A glycine lies just past the end of a helix in the target, a ribbon-helix-helix domain-containing protein from Azospirillum thermophilum. With no side chain, it leaves its backbone open to a binder, here a nanobody. All structures and binding outcomes below are predictions from modelled interfaces, not measurements.

Target: MARTSGGKEGPLLVCRNVKVSGRRTSLRMEPYIWESLKEICEREGMTLNEICTQIDQRKGEANLTASIRVFIVSYYRTAIGVRGFSENGPSSILRKAMDDAVPLDD

Starting nanobody: QVQLVESGGGLVQAGDSLRLSCAASGRTSSIFVMAWFRQAPGKEREFVAAIFGLNGRTYYADSVRGRFTISKDNAKNTVNLRMNSLKSEDTAIYYCAANTRGLPNDADDESEYNYWGQGTQVTVSS

Predicted starting complex, target first:
């Protein structure tokens, strides 16, 4: 049984074991990335192993976790459409995105 | 909390069709995927079919693909399993299951499901 080294990992990364194209591997990604992937999978009716396999088959030489992050961005850009920003102005979107992704310290 | 109740089981002859239903109640909006599993006497419980709550995408075990159809009725919070061309090998207790934790690794792994019904018997005589 493999163990992560030493004590607790930081709260910024969550590890899940997956089976990608028949291979077992581990993904370490931020909780916000995991929640985004969960939302996409819920909408598309896909399992974690399935979506990781589809991304892996298309990523070529790229790192799988990096490819997942780019995929998530592409998915939401497609869902918005290139014109699709709502009545929220640019400042509102920037502030929300910063708060969600890069929370301020106390 | 989610409660699941199966119905529609019974005794049929090989080649017949049968429709199972699973009624979900409680916090059904939290259901990510629903599935049917079955357990024949002396065997381990095995995956039959699954359906995802939002888009209705379906997954099937190879042994039932083309013969069984899983579907859902969101208005009634029910999931149905229509079983055609039944064989004696389909004889089993059929269990309805639900995942409310989200994002399963696989649809066919019973450990992904945290709510289970009590089961309904299907017996296929030759």
């Amino acid at each position: 049984m493999a163990r992560t080294s030493g004590g607790k990992e930081g709260p910024l990364l969550v590890c899940r074991n997956v089976k990608v194209s028949g291979r077992r591997t581990s993904l370490r990604m931020e909780p916000y990335i995991w929640e985004s992937l969960k939302e996409i999978c819920e909408r598309e009716g896909m399992t974690l192993n399935e979506i990781c396999t589809q991304i892996d088959q298309r990523k070529g030489e790229a790192n799988l976790t990096a490819s997942i992050r780019v995929f998530i961005v592409s998915y939401y850009r497609t869902a918005i459409g290139v014109r699709g920003f709502s009545e929220n102005g640019p400042s509102s979107i920037l502030r929300k995105a910063m708060d969600d992704a890069v929370p301020l310290d106390d | 909390q989610v409660q699941l109740v199966e119905s529609g089981g019974g005794l049929v002859q090989a080649g017949d069709s049968l429709r199972l239903s699973c009624a979900a109640s409680g916090r059904t909006s939290s259901i990510f995927v629903m599935a049917w599993f079955r357990q024949a006497p002396g065997k381990e419980r095995e995956f039959v079919a699954a359906i995802f709550g939002l888009n209705g995408r379906t997954y099937y075990a190879d042994s039932v693909r083309g013969r069984f159809t899983i579907s859902k009725d969101n208005a009634k919070n029910t999931v149905n399993l229509r079983m055609n061309s039944l064989k004696s090998e389909d004889t089993a207790i059929y269990y309805c299951a639900a995942n409310t934790r989200g994002l399963p690794n696989d649809a066919d792994d019973e450990s992904e499901y945290n709510y289970w019904g009590q089961g309904t018997q299907v017996t296929v005589s030759s």

Numbering is sequential along each chain, with no antibody scheme. The nanobody's CDR2 loop lay around that glycine, Gly45, while CDR3 reached the target's Arg16 strand and Thr47 to Asn49. Mutations are always in the nanobody, each variant built on and compared with the running best.

## Positions 52, 54 and 106

F52L+L54K+D106G sent computed binding sharply down, leaving no reliable pose. Phe52 had rested on the target's Gly45 and Met46, Leu54 on Glu42 and Arg43, and Asp106 had hydrogen-bonded to Asn49. Losing a flat ring over exposed backbone may have hurt, but no mutation was isolated.

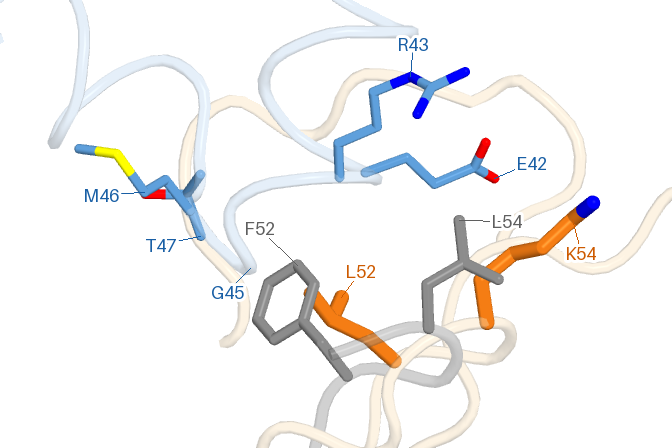
F52L and L54K near target Glu42, Arg43 and Gly45 to Thr47, with old side chains gray, new ones orange and target residues blue. Dashes in these pictures mark polar contacts in a single prediction; the text goes by what most predictions agree on, which may be fewer bonds.

## Positions 55 and 102

With N55Y+G102N, computed binding fell steeply and the pose became uncertain. Asn55 had hydrogen-bonded to the target's Glu44 backbone, and Gly102 had grazed its Lys38. Either larger replacement could have crowded the interface.

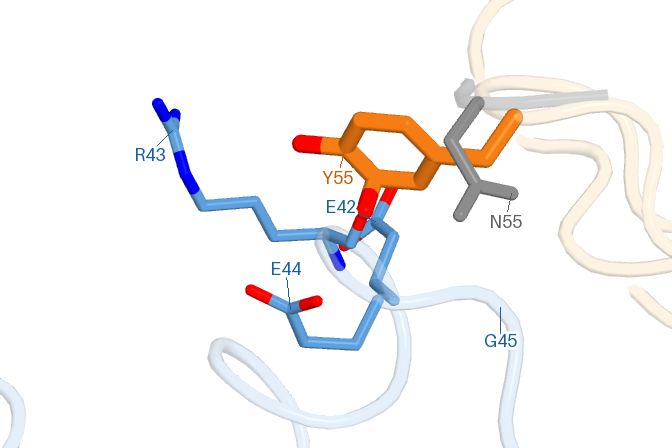
N55Y beside target Glu42 to Gly45.

## Positions 59, 105 and 106

Y59L+N105K+D106N also brought computed binding far down, with no dependable pose. Tyr59 had hydrogen-bonded to the target's Gly45 and Glu50, and Asp106 to Asn49. Asn105 had linked the target's Arg16, Asn17, Thr47 and Asn49 through side-chain and backbone hydrogen bonds, a network that a long, positive lysine might disrupt.

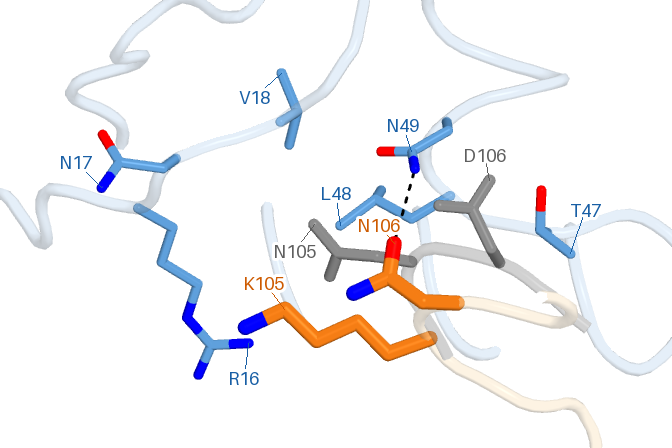
N105K and D106N among target Arg16 to Val18 and Thr47 to Asn49.

## Positions 54, 106 and 110

Computed binding went up with L54Q+D106S+E110P, which became the running best. Gln54 lay against the target's Glu42 and Arg43 as leucine had, perhaps suiting these charged neighbours better. Ser106 gave up the hydrogen bond to the target's Asn49, and position 110 made no steady contact before or after. The contacts don't explain the gain.

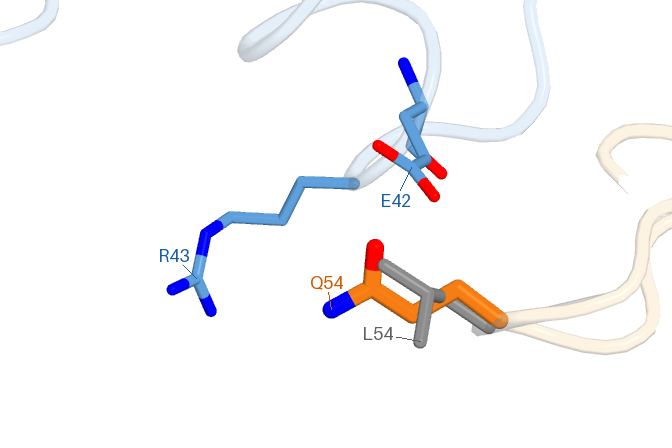
L54Q against target Glu42 and Arg43.

## Position 103

L103Y drove computed binding far down, and no convincing pose emerged. Leu103 had nestled among the target's Lys38, Cys41 and Leu48, its backbone bonded to Arg16. Tyrosine was probably too bulky or polar for that niche.

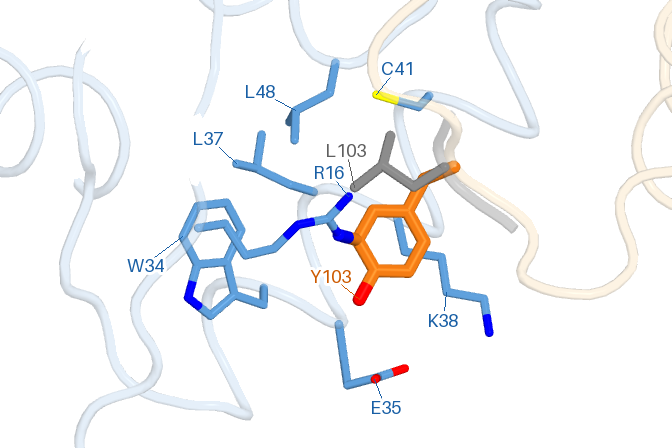
L103Y among target Arg16, Trp34, Leu37, Lys38, Cys41 and Leu48.

## Positions 54 and 104

Q54L+P104L lowered computed binding. Leu54 still met the target's Glu42 and Arg43, Leu104 kept the backbone hydrogen bond to its Leu48, and the nanobody's Leu103 added contact with Arg16. The contacts leave the drop unexplained, though proline's rigidity may have helped shape CDR3.

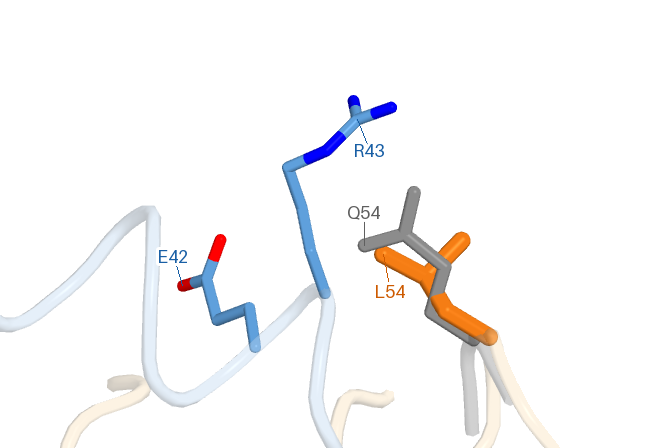
Q54L beside target Glu42 and Arg43.

## Position 105

N105D alone sent computed binding steeply down, without a trustworthy pose. Aspartate matches asparagine's size and might seem suited to the target's Arg16. However, it lacks the amide that can donate a hydrogen bond to the target's Asn17 backbone, a likely reason for the loss.

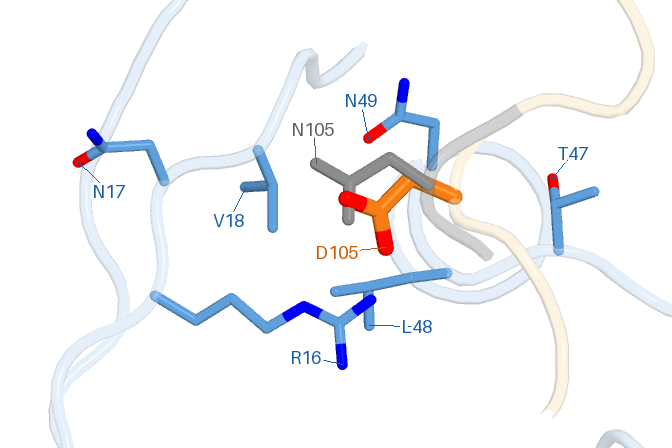
N105D, laid onto the earlier pose, near target Arg16, Asn17 and Asn49.

## Positions 54 and 105

Under Q54R+N105Q, computed binding dropped heavily and the pose was unresolved. Glutamine kept an amide at 105 but lengthened it, possibly overshooting the target's Arg16 and Asn17. Arg54 also put positive charge where glutamine had touched the target's Arg43, so either could be responsible.

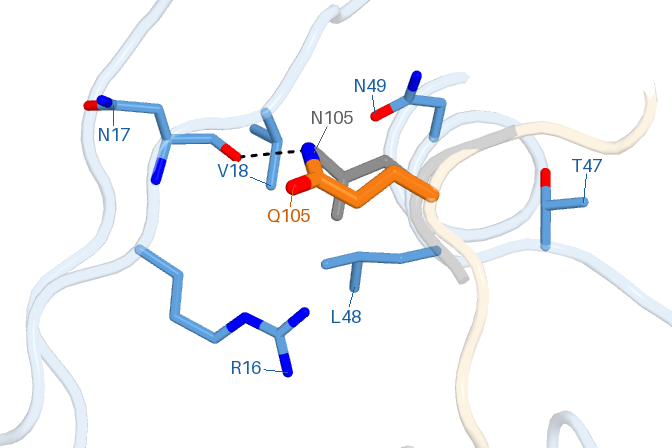
N105Q near target Arg16, Asn17 and Asn49.

## Position 57

Computed binding went far down with R57F, which had no credible pose. Arg57 had lain across the target's Gly45 and formed a salt bridge with Glu50. Phenylalanine cannot pair with that carboxylate, suggesting that the charge mattered.

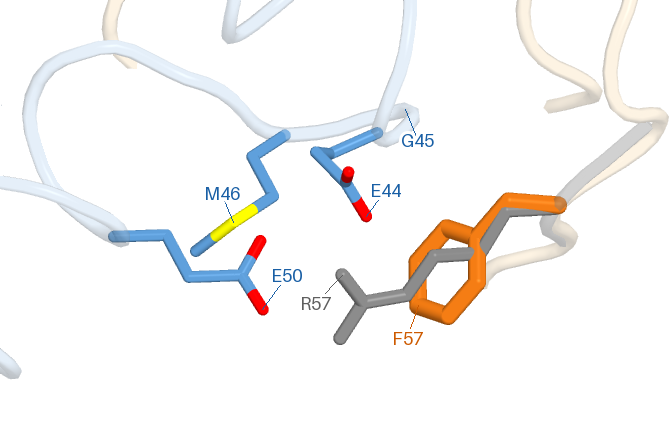
R57F, laid onto the earlier pose, by target Glu44 to Met46 and Glu50.

## Positions 32, 59 and 104

F32I+Y59N+P104I took computed binding down. In CDR1, Ile32 still touched the target's Glu42. Asn59 kept a hydrogen bond to the target's Glu50 but lost tyrosine's packing there and its bond to Gly45. Ile104 retained the backbone bond to the target's Leu48 and added contact with Thr47. Losing proline is again a possible cause.

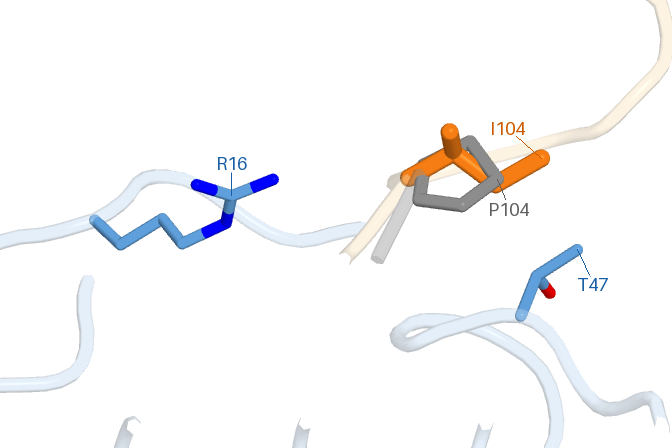
P104I near target Arg16 and Thr47.

## Positions 55 and 59

N55F+Y59F cut computed binding sharply. Phe55 leaned on the target's Arg43 in place of asparagine's hydrogen bond to the Glu44 backbone. Phe59 stayed against the target's Glu50 but, lacking a hydroxyl, bonded to neither it nor Gly45. Both variants with a ring at 55 fared badly, though neither isolated it.

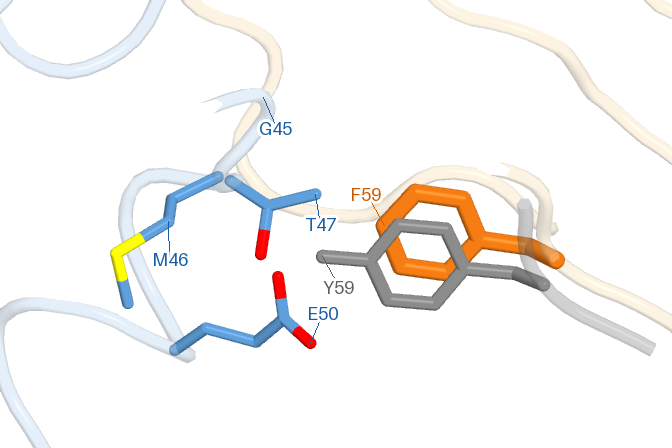
Y59F beside target Gly45 to Thr47 and Glu50.

## Positions 53 and 99

G53A+N99D raised computed binding and was carried forward. Position 53 had no steady contact either way, but Asp99, unlike asparagine, formed a salt bridge with Arg3 near the target's N-terminus. The nanobody's Glu112 and Gly102 backbone also engaged Arg3, although Arg101 brought a like charge close. Charge pairing may have helped, as might alanine's stiffening of CDR2.

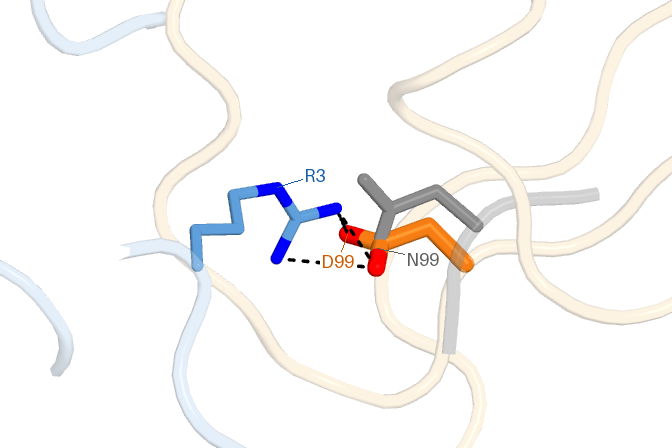
N99D with target Arg3.

## Positions 57 and 105

Computed binding plunged with R57D+N105R, and no pose could be trusted. Asp57 turned the salt bridge with the target's Glu50 into a likely repulsion. Arg105 replaced the compact asparagine with a long positive side chain near the target's Arg16. Either could have been enough.

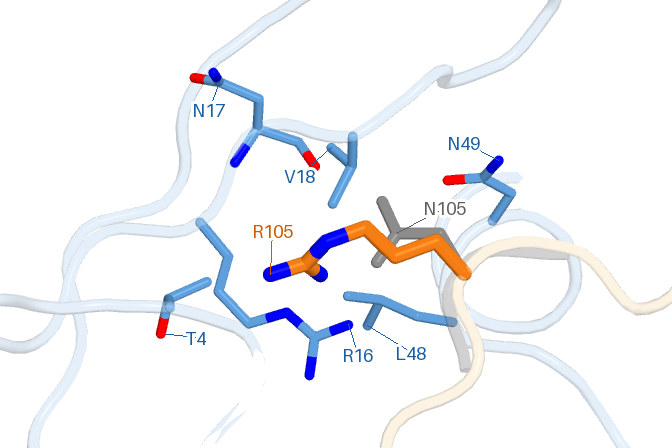
N105R, laid onto the earlier pose, near target Arg16, Asn17 and Asn49.

## Positions 99 and 104

D99V+P104I pushed computed binding far down. Valine lost the salt bridge to the target's Arg3, while Ile104 again touched Thr47 and bonded to Leu48. The nanobody's Gly102 gained a backbone bond to the target's Glu42, but Gln54, Arg57 and Tyr59 lost contacts with Glu42 or Gly45, hinting that CDR2 had shifted.

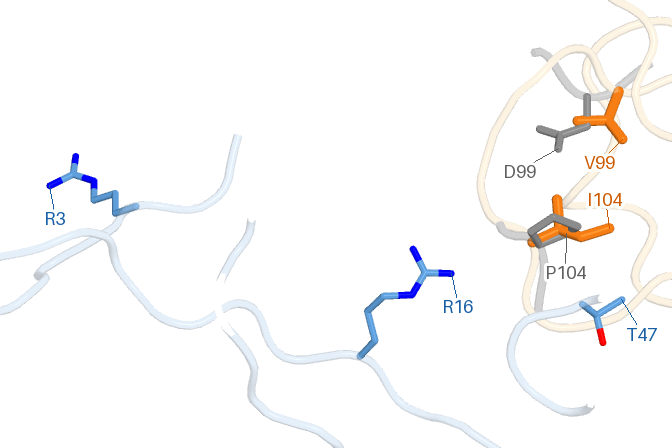
P104I and D99V with target Arg3, Arg16 and Thr47.

## Positions 54, 101 and 106

Q54L+R101D+S106E left computed binding about level, and the running best stayed. Asp101 shed arginine's packing and like-charge encounter with the target's Arg3 while keeping the backbone bond to Lys38. Leu54 still met the target's Glu42 and Arg43, and Glu106, like serine, only brushed Thr47 and Asn49. These positions may be tolerant, or the effects cancelled.

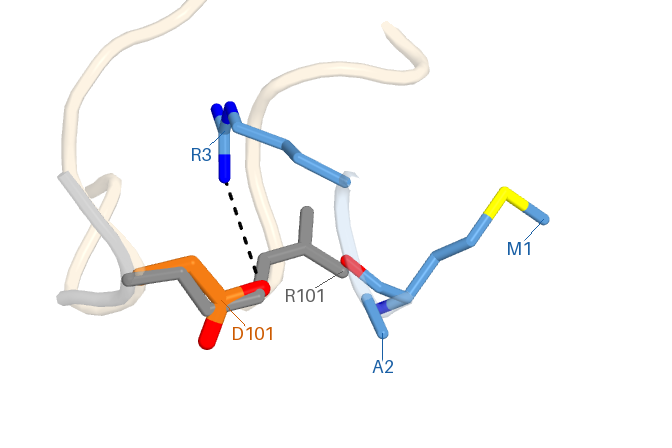
R101D near target Met1, Ala2 and Arg3.

## Position 103

With L103Q, computed binding went down steeply and the pose was in doubt. In the running best, Leu103 touched the target's Trp34, Leu37, Lys38, Cys41 and Leu48. Glutamine is similar in size, so its polarity probably suited this largely hydrophobic pocket poorly.

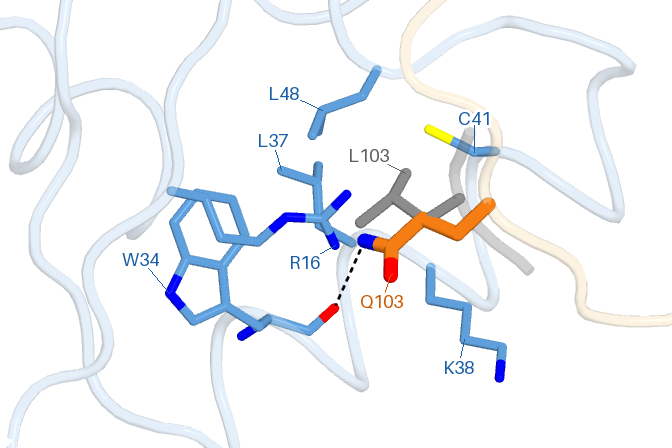
L103Q among target Arg16, Trp34, Leu37, Lys38, Cys41 and Leu48.

## Positions 52, 59 and 106

F52L+Y59N+S106N produced a large fall in computed binding and no reliable pose. It replaced the rings over the target's Gly45, Met46 and Glu50, plus a serine that only skimmed Thr47 and Asn49. Y59N had appeared earlier with the pose intact, whereas both F52L variants lost it, which casts suspicion on Leu52.

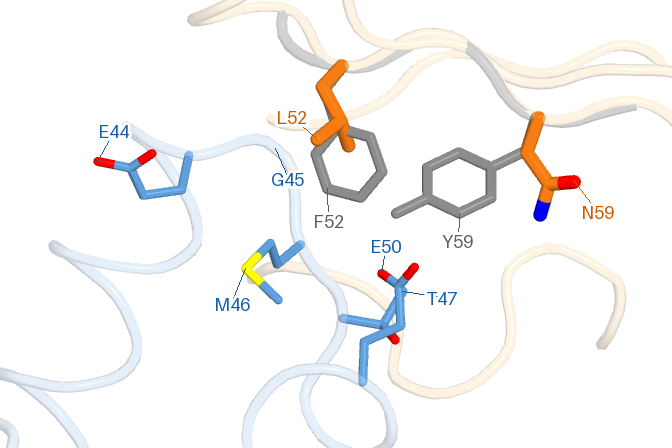
Y59N and F52L, laid onto the earlier pose, by target Glu44 to Thr47 and Glu50.

## Position 59

Y59L on its own moved computed binding up, giving a new running best. Leucine made neither of tyrosine's hydrogen bonds and only grazed the target's Glu50, so those bonds were dispensable here. The nanobody's Phe52 gained contact with the target's Thr47, while Arg57 lost packing against Gly45 and both Arg101 and Gly102 disengaged from Arg3. Leucine may have let Phe52 settle better, and its earlier poor showing probably reflected the accompanying mutations.

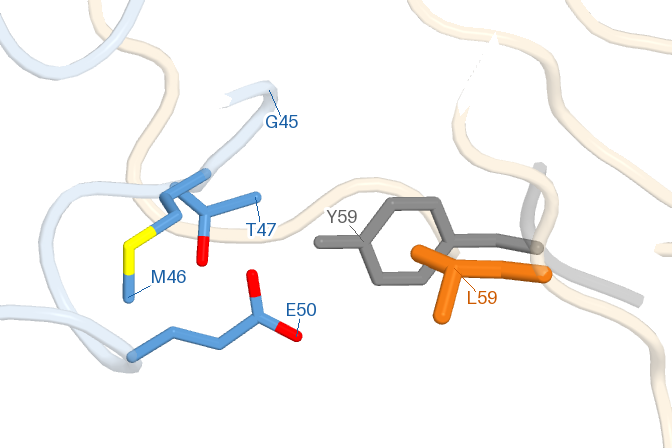
Y59L beside target Gly45 to Thr47 and Glu50.

## Position 107

A107P sent computed binding far down, with no dependable pose. Ala107 had only lightly touched the target's Thr47, too little to explain the loss. Proline may have distorted the CDR3 backbone just beyond Asn105.

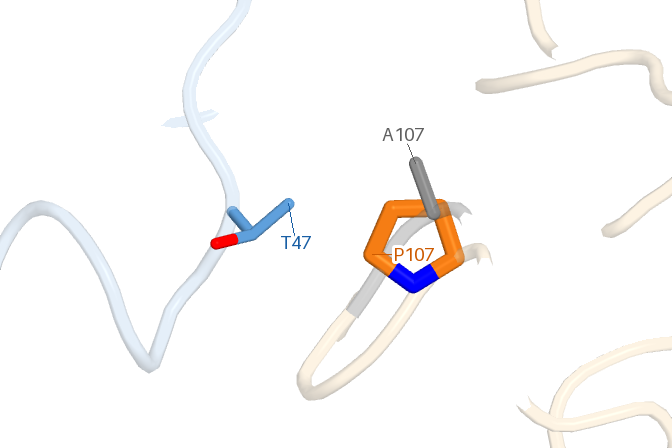
A107P near target Thr47.

## What the target wants

The best design overall carried G53A+L54Q+Y59L+N99D+D106S+E110P. Its modelled interface was confident, and its computed binding was far above the start.

Final nanobody: QVQLVESGGGLVQAGDSLRLSCAASGRTSSIFVMAWFRQAPGKEREFVAAIFAQNGRTLYADSVRGRFTISKDNAKNTVNLRMNSLKSEDTAIYYCAADTRGLPNSADDPSEYNYWGQGTQVTVSS

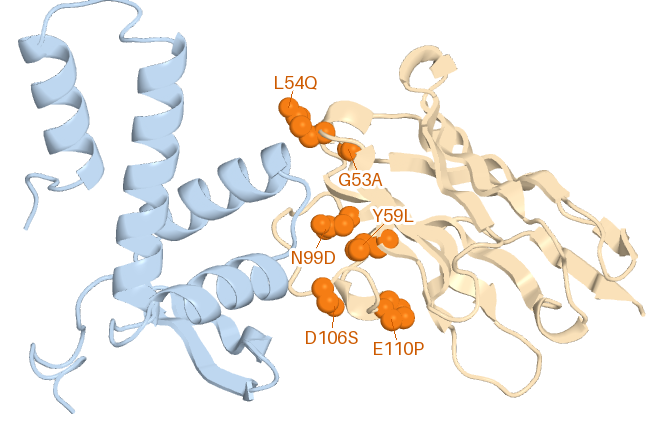
The final complex, with the target pale blue, the nanobody pale orange and side chains that differ from the start as orange spheres.

In CDR3, the predictions favor leucine at 103 for the pocket lined by the target's Leu37, Lys38, Cys41 and Leu48, and asparagine at 105 to link its Arg16 strand to Thr47 and Asn49. Proline at 104 looks preferable, though it was never changed alone. Asp99 arrived with a gain, but its salt bridge to the target's Arg3 was absent from the final interface.

In CDR2, they favor arginine at 57 for the target's Glu50 and leucine over tyrosine at 59. Less directly, they support phenylalanine at 52 over the target's Gly45 to Thr47, and asparagine at 55 for its Glu44 backbone. Gln54 and CDR1's Phe32 complete the contact around the target's Glu42.

The predictions argue against bulky or polar side chains at 103, charged or longer ones at 105, losing the positive charge at 57, proline at 107 and, tentatively, aromatic rings at 55.